# Single swaps in a minibinder against a Halomonas HNH endonuclease

The target is an HNH endonuclease from Halomonas, possibly a single domain of it.

Target sequence: MLKSMLKIAQNTINSKTGSGYRKIYLSRYQQDEHACAGCKSTFPTSRIQVDHIIPQKHGGSNAITNLQAMCAPCNNAKSAKIDQLALKYSGAALVREIKKIYR

Starting binder sequence: SMLNQLKATLREGAGYIAGAKTLDEAVKLSMEFEILADAIDIILIDIGEPDPGLDDVMRKFFALAERAEHKFDQ

Predicted complex (target, then binder):
Amino acid sequence: MLKSMLKIAQNTINSKTGSGYRKIYLSRYQQDEHACAGCKSTFPTSRIQVDHIIPQKHGGSNAITNLQAMCAPCNNAKSAKIDQLALKYSGAALVREIKKIYR
Amino acid sequence: SMLNQLKATLREGAGYIAGAKTLDEAVKLSMEFEILADAIDIILIDIGEPDPGLDDVMRKFFALAERAEHKFDQ
């Protein structure tokens, strides 16, 4: 069954990353400065937030392919943009709109 | 085994996407099969047993999913 396999798959990903997705991201990308996915400027690690491209509340996973570095201003702008999209879209349609902008 | 069941489900992707009747269904399936593929990759890396045939399965699936999404996008 697809539903049961998806639950297993999600648990597999979550058990690998857990609540430590920032640590996993930074262990994969060990440079001292990171490019912000929003503005493309580089920032020291202390100024970077590790962001879920598709937010967890909208079904986004902790897989490395769903994580990106963002500075705080760009991450705030992304959150505000997604809030605006959520007024018009829900579920899979909202995810599609997020992917169009941030993937 | 769990890995074999996950792989079998991934290979059924063409059948699932062929049944999609709405944009919502097509987008949902695309996200779900990304999760399946990510989980399989994690397990394959952990056990050191690559399966290159799955790359072709996923490439074919995502091509079908993209066509389904475009079909319903209007």
């Amino acid at each position: 069954m697809l539903k049961s396999m998806l639950k297993i798959a999600q648990n597999t990903i979550n058990s690998k990353t857990g609540s430590g997705y920032r640590k996993i991201y930074l262990s994969r990308y060990q440079q001292d400065e990171h490019a912000c996915a929003g503005c493309k400027s580089t920032f020291p690690t202390s100024r970077i937030q590790v962001d879920h491209i598709i937010p967890q509340k909208h079904g986004g996973s902790n897989a490395i392919t769903n994580l990106q570095a963002m500075c705080a201003p760009c991450n705030n702008a992304k959150s505000a943009k997604i809030d605006q999209l959520a007024l018009k879209y829900s579920g899979a349609a909202l995810v599609r709109e997020i992917k169009k902008i941030y993937r | 085994s769990m890995l074999n069941q996950l792989k079998a489900t991934l290979r059924e992707g063409a059948g699932y996407i062929a049944g999609a009747k709405t944009l919502d269904e097509a987008v949902k399936l695309s996200m779900e099969f990304e999760i399946l593929a990510d989980a399989i990759d994690i397990i394959l890396i952990d056990i050191g047993e690559p399966d290159p045939g799955l790359d072709d399965v996923m490439r074919k699936f995502f091509a079908l999913a993209e066509r389904a999404e475009h079909k319903f996008d209007q």

All structures and outcomes here were predicted by computer and scored where the two proteins meet, rather than measured.

## Step 1: L36H

L36H, in the binder's second helix, was predicted to impair binding severely. Leu36 had rested against the target's helical Met5 and Leu6, whereas the histidine variant could not be docked reliably. A polar ring probably suited that greasy surface poorly. The starting design remained the template, the best design so far.

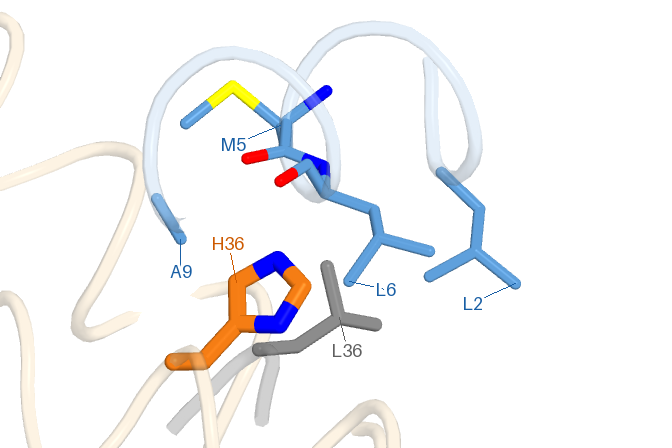
L36H beside target Leu2, Met5, Leu6 and Ala9, with the old side chain gray, the new one orange and target residues blue. In every panel, a dashed line is a polar contact in that particular model; the text counts only contacts that most of the models share.

## Step 2: D38S

D38S, also in helix 2, was superior by the score and became the template. Asp38 had touched the target's Ile13 and Ala63. Serine kept the Ala63 contact and hydrogen-bonded to the backbone of target Ile64, while binder Glu34 gained a hydrogen bond to target Thr65. A small, neutral hydroxyl may have fitted this loop more comfortably than a carboxylate, which is costly to bury.

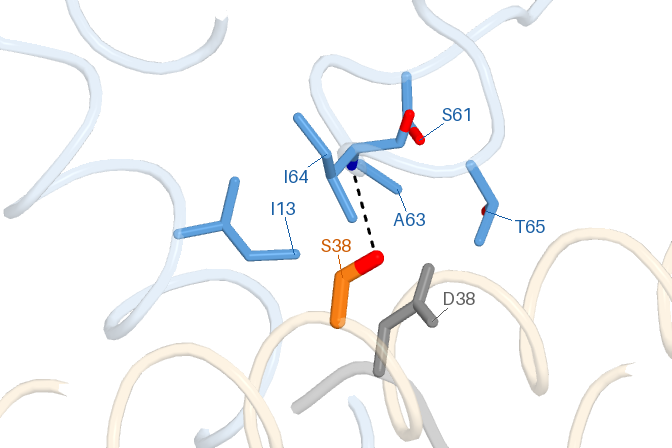
D38S with target Ile13, Ala63, Ile64 and Thr65.

## Step 3: I35V

I35V left the score essentially unchanged, so the template stayed. In helix 2, Ile35 had reached the target's Ala9, Ile13 and Ser61; valine, one carbon smaller, reached only Ala9. Binder Glu66 gained a salt bridge to target Arg103, which may have offset the lost packing.

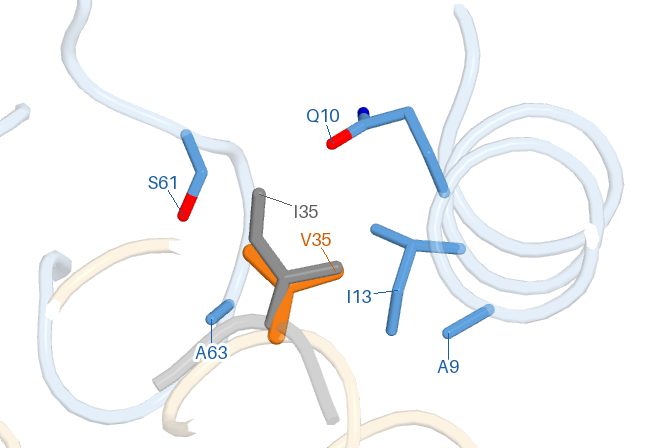
I35V with target Ala9, Ile13 and Ser61.

## Step 4: L36S

By the score, L36S was far inferior to the template. Leucine had covered the target's Met5, Leu6 and Ala9, and with serine no dependable complex emerged. Since histidine had fared similarly, this position seemed to need nonpolar bulk.

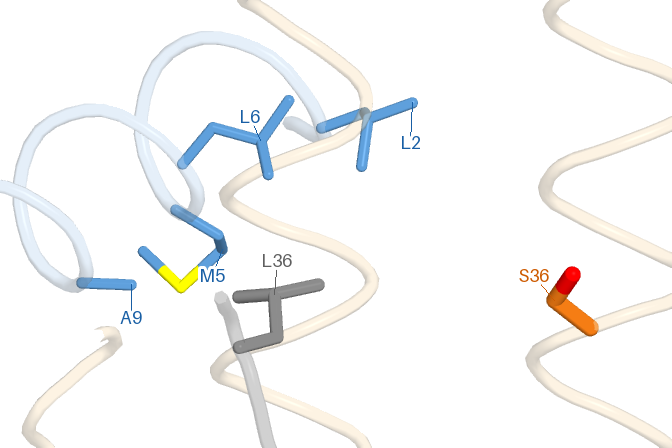
L36S, overlaid on the earlier design's pose, with target Met5, Leu6 and Ala9.

## Step 5: D41Q

The helix 2 swap D41Q was predicted to impair binding and was dropped. Asp41 had formed a salt bridge with the target's Arg28, but neutral glutamine found no consistent partner. The binder also moved, losing contacts with target Val95 and Ser61 and the hydrogen bond from its own Ser38. The charge pair apparently helped hold the helix in position.

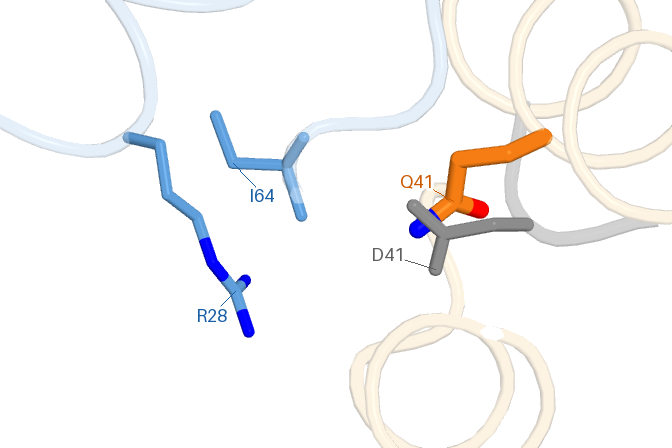
D41Q with target Arg28 and Ile64.

## Step 6: A39L

A large impairment of binding was predicted for A39L. Ala39, in helix 2, had nestled against the target's Ala9 and Thr12, while the leucine variant had no trustworthy placement. Where two helices approach closely, even a hydrophobic side chain can be too big, and that was the likely problem here.

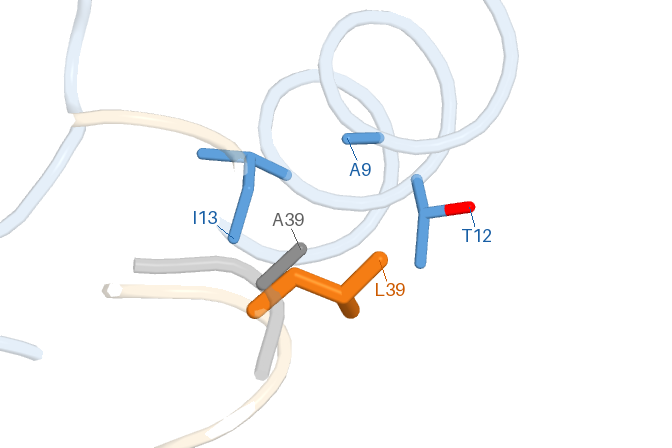
A39L with target Ala9, Thr12 and Ile13.

## Step 7: M31K

M31K was predicted to improve binding and joined D38S in the template. From helix 2, Met31 had only grazed the target's Gly59, Gly60 and Val95. Lysine hydrogen-bonded to the Gly59 backbone, plausibly because its long, amine-tipped chain could reach an exposed loop carbonyl.

Binder Glu66 and Asp73 also gained salt bridges to target Arg96 and Lys100, respectively, although binder Ile42 lost touch with target Ile13, and Ile43 with Thr12. The benefit may therefore have involved more than the new hydrogen bond.

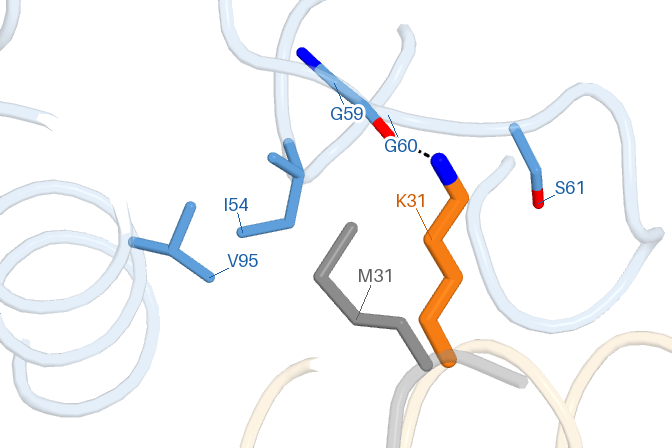
M31K with target Gly59, Gly60 and Val95.

## Step 8: E34R

E34R proved greatly inferior by the score. Glu34, in helix 2, had paired with the target's Arg103, and reversing its charge left the binding mode uncertain. Two facing arginines would be expected to repel each other.

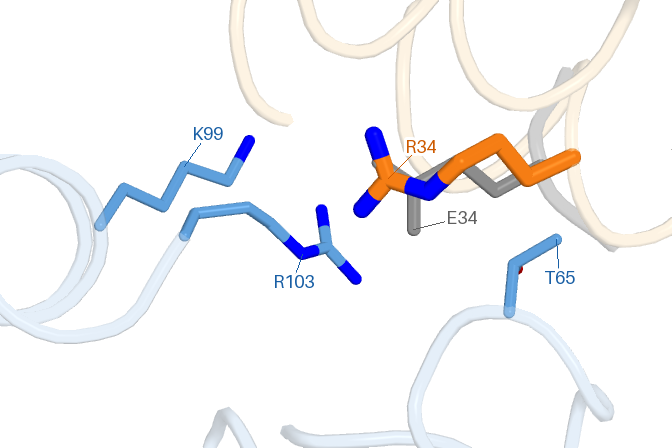
E34R, overlaid on the earlier design's pose, with target Thr65, Lys99 and Arg103.

## Step 9: A39Y

With A39Y, binding was predicted to be heavily impaired. Where alanine had met the target's Ala9 and Thr12, tyrosine met Ala9, Gln10 and Ile13, and the binder settled differently. New contacts formed along that target helix, but binder Tyr16 left target Leu2, and binder Leu23 left target Ala92 and Ala93. The ring seemed to make room for itself at the expense of the wider fit.

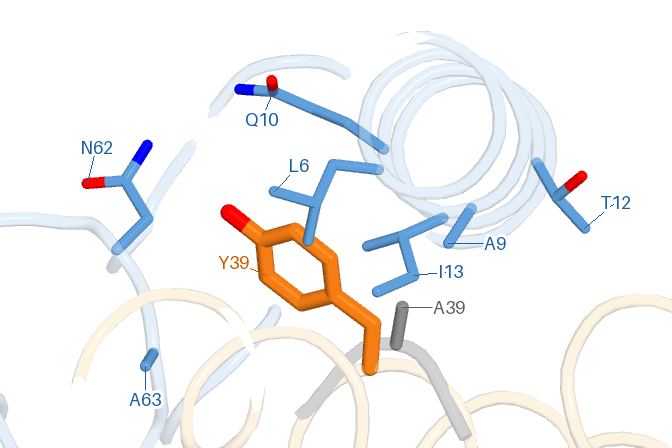
A39Y with target Ala9, Gln10, Thr12 and Ile13.

## Step 10: D55H

In the third helix, D55H was markedly inferior by the score. Asp55 had supplied a second salt bridge to the target's Arg28, alongside binder Asp41. The histidine variant yielded no convincing complex, probably because a bulkier, mostly neutral ring could not replace that carboxylate.

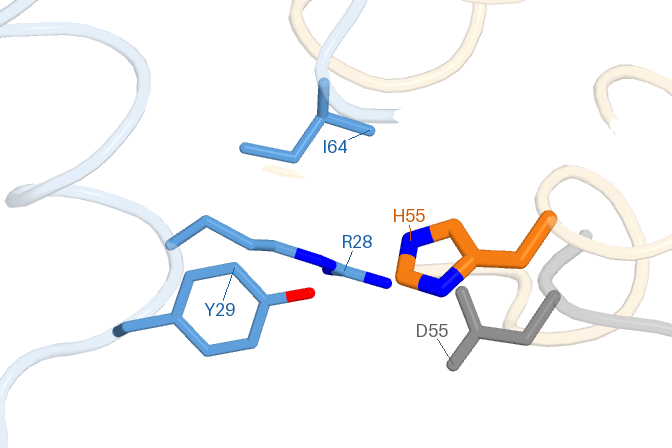
D55H with target Arg28, Tyr29 and Ile64.

## Step 11: M58K

The prediction for M58K was a steep impairment of binding. Met58, in helix 3, had leaned on the target's Thr65, and lysine left the docking unresolved. The swap that had helped at position 31 may here have buried a charge or brought it too near target Arg28.

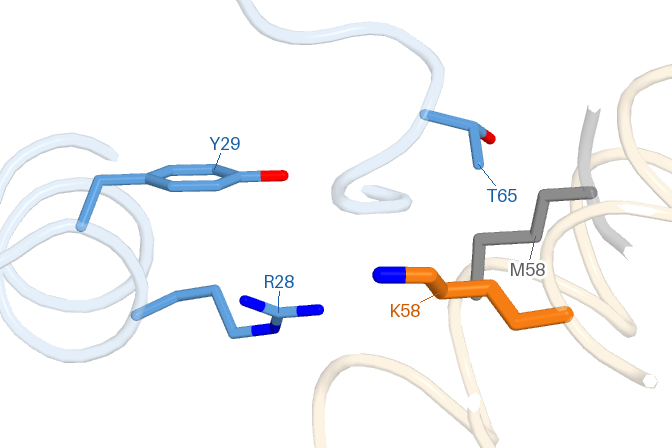
M58K, overlaid on the earlier design's pose, with target Arg28, Tyr29 and Thr65.

## Step 12: D24M

D24M came out far inferior to the template by the score. Asp24, early in helix 2, had touched the target's Ala92, and the methionine variant could not be placed with confidence. That lone contact did not explain so large an effect.

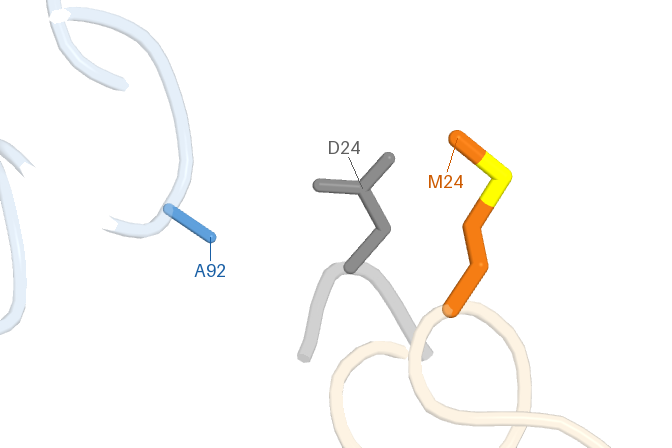
D24M with target Ala92.

## Step 13: A39P

A39P was predicted to impair binding drastically. Alanine's snug fit against the target's Ala9 and Thr12 gave way to an ill-defined complex. Proline lacks the backbone NH needed for helical hydrogen bonding, so it may have distorted helix 2 as well as crowding the site.

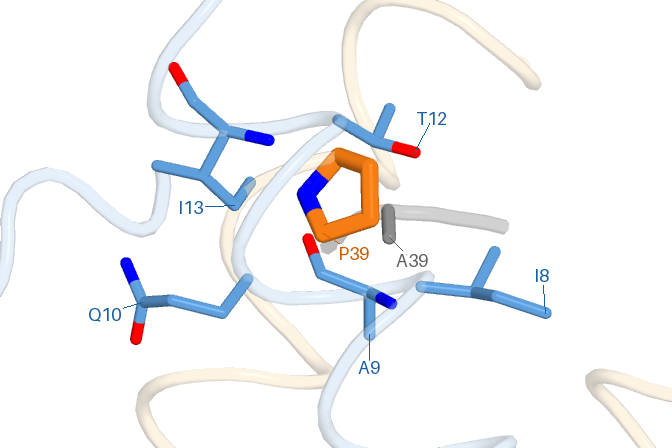
A39P, overlaid on the earlier design's pose, with target Ala9, Thr12 and Ile13.

## Step 14: E66Y

The helix 3 swap E66Y was inferior by the score and was set aside. Glu66 had made a salt bridge with the target's Arg96, whereas tyrosine merely brushed Lys99 and Lys100. Binder Glu69 lost its own bridge to Arg96, and binder Ile42 lost target Thr12. New packing by binder Ala39, Ile43 and His70 apparently could not make up for the missing charge pairs.

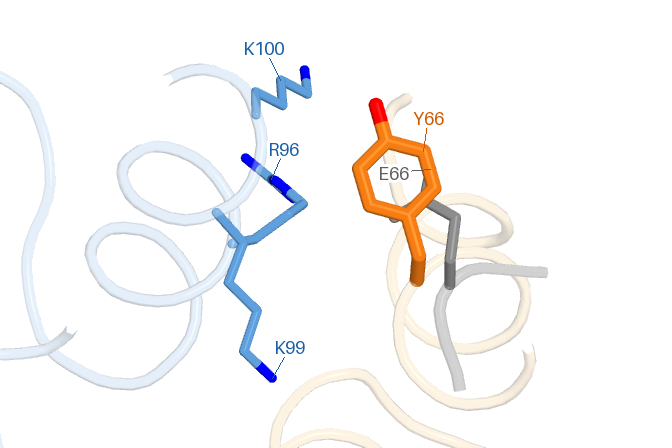
E66Y with target Arg96, Lys99 and Lys100.

## Step 15: S38R

By the score, S38R was very much inferior. Ser38 had touched the target's Ala63 and bonded to the Ile64 backbone; arginine gave no credible docked arrangement. Together with serine's advantage over aspartate, this suggested a cramped site suited to a small, uncharged residue.

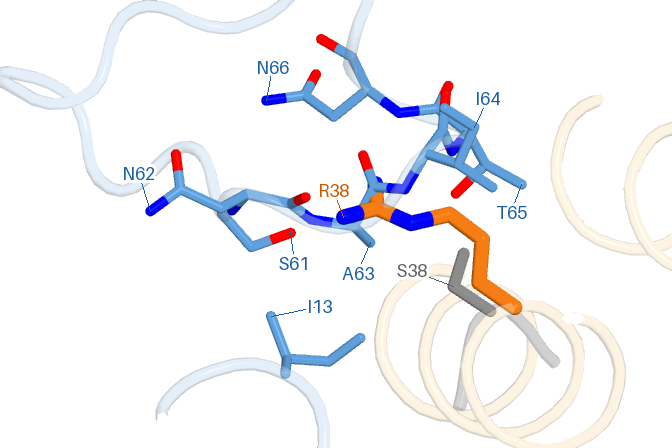
S38R, overlaid on the earlier design's pose, with target Ile13, Ala63, Ile64 and Thr65.

## Step 16: E66D

E66D was predicted to improve binding greatly and entered the template. Like glutamate, aspartate formed a salt bridge with the target's Arg96. Elsewhere, binder Ser30 gained a hydrogen bond to target Lys99, and binder Ile43 and Met58 made contact with target Thr12 and Ile64, respectively, while binder Asp73 lost its bridge to target Lys100.

Unlike tyrosine, aspartate preserved the charge, and its shorter reach may have let the proteins sit more snugly together.

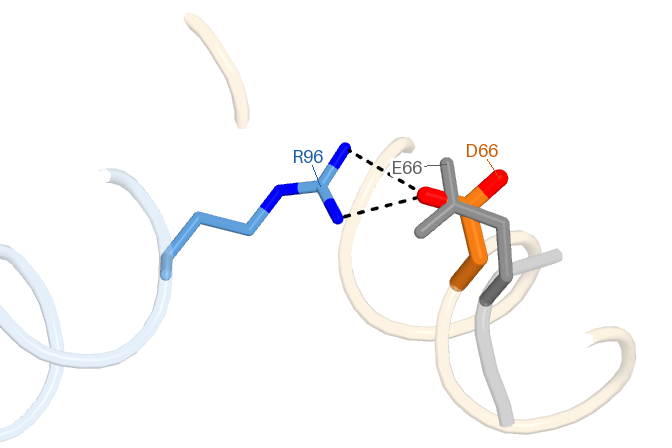
E66D with target Arg96.

## Step 17: D55E

D55E was far inferior by the score and was not kept. Asp55 had bridged to the target's Arg28, but glutamate held no lasting target contact. Binder Ile45 gained packing against Arg28, while binder Asp41 lost it and binder Ile42 lost target Thr12. Considered with D55H, this implied that the site depended on both charge and length.

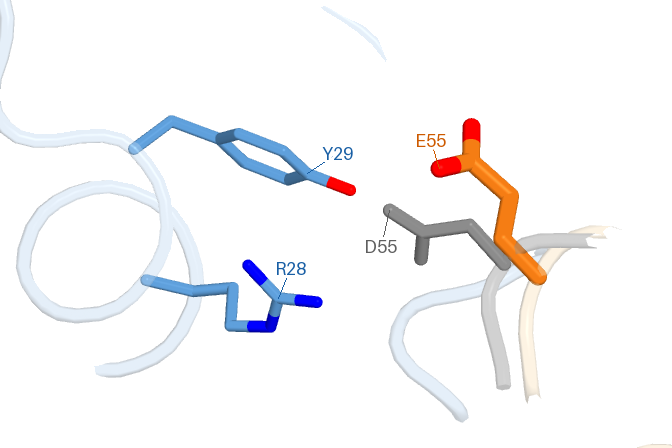
D55E with target Arg28 and Tyr29.

## The resulting design

The best design carried D38S, M31K and E66D. It was far superior to the start by the score, and its interface was predicted with confidence.

Final binder sequence: SMLNQLKATLREGAGYIAGAKTLDEAVKLSKEFEILASAIDIILIDIGEPDPGLDDVMRKFFALADRAEHKFDQ

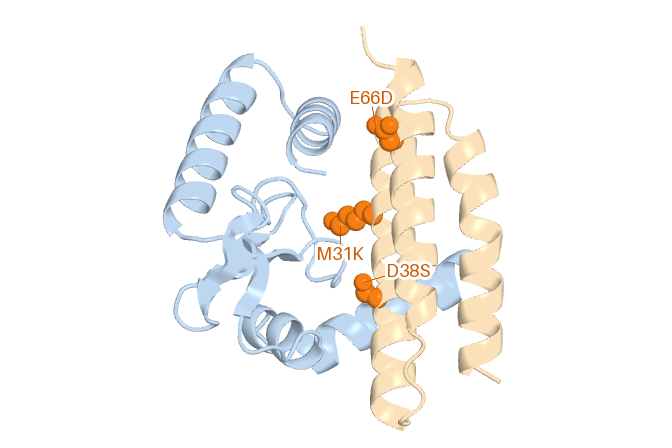
The whole final complex, with the target pale blue, the binder pale orange and the side chains that differ from the start as orange spheres.

## What this target wants from a binder

Along the target's first helix, the predictions favored close nonpolar packing, with leucine at binder position 36 and alanine at 39. Binder position 35 accepted isoleucine or valine. Binder helix 1 also covered the target's Leu2, Met5 and Ile8, though no swap tested it.

At the target loop spanning Gly59 to Thr65, they favored hydrogen bonds to the backbone, from a long lysine at binder position 31 and a small serine at 38, with nonpolar methionine at 58.

The target's arginines called for acidic partners: binder Asp41 and Asp55 for Arg28, Glu34 for Arg103, and Asp66, alongside Glu69 and Asp73, for Arg96. Length mattered too, since aspartate was superior to glutamate by the score at both 55 and 66.

The predictions argued against removing or reversing those charges, and against polar residues at binder position 36, bulk or proline at 39, charged residues at 38 and lysine at 58. They also preferred binder Asp24 to methionine, for reasons that remained unclear.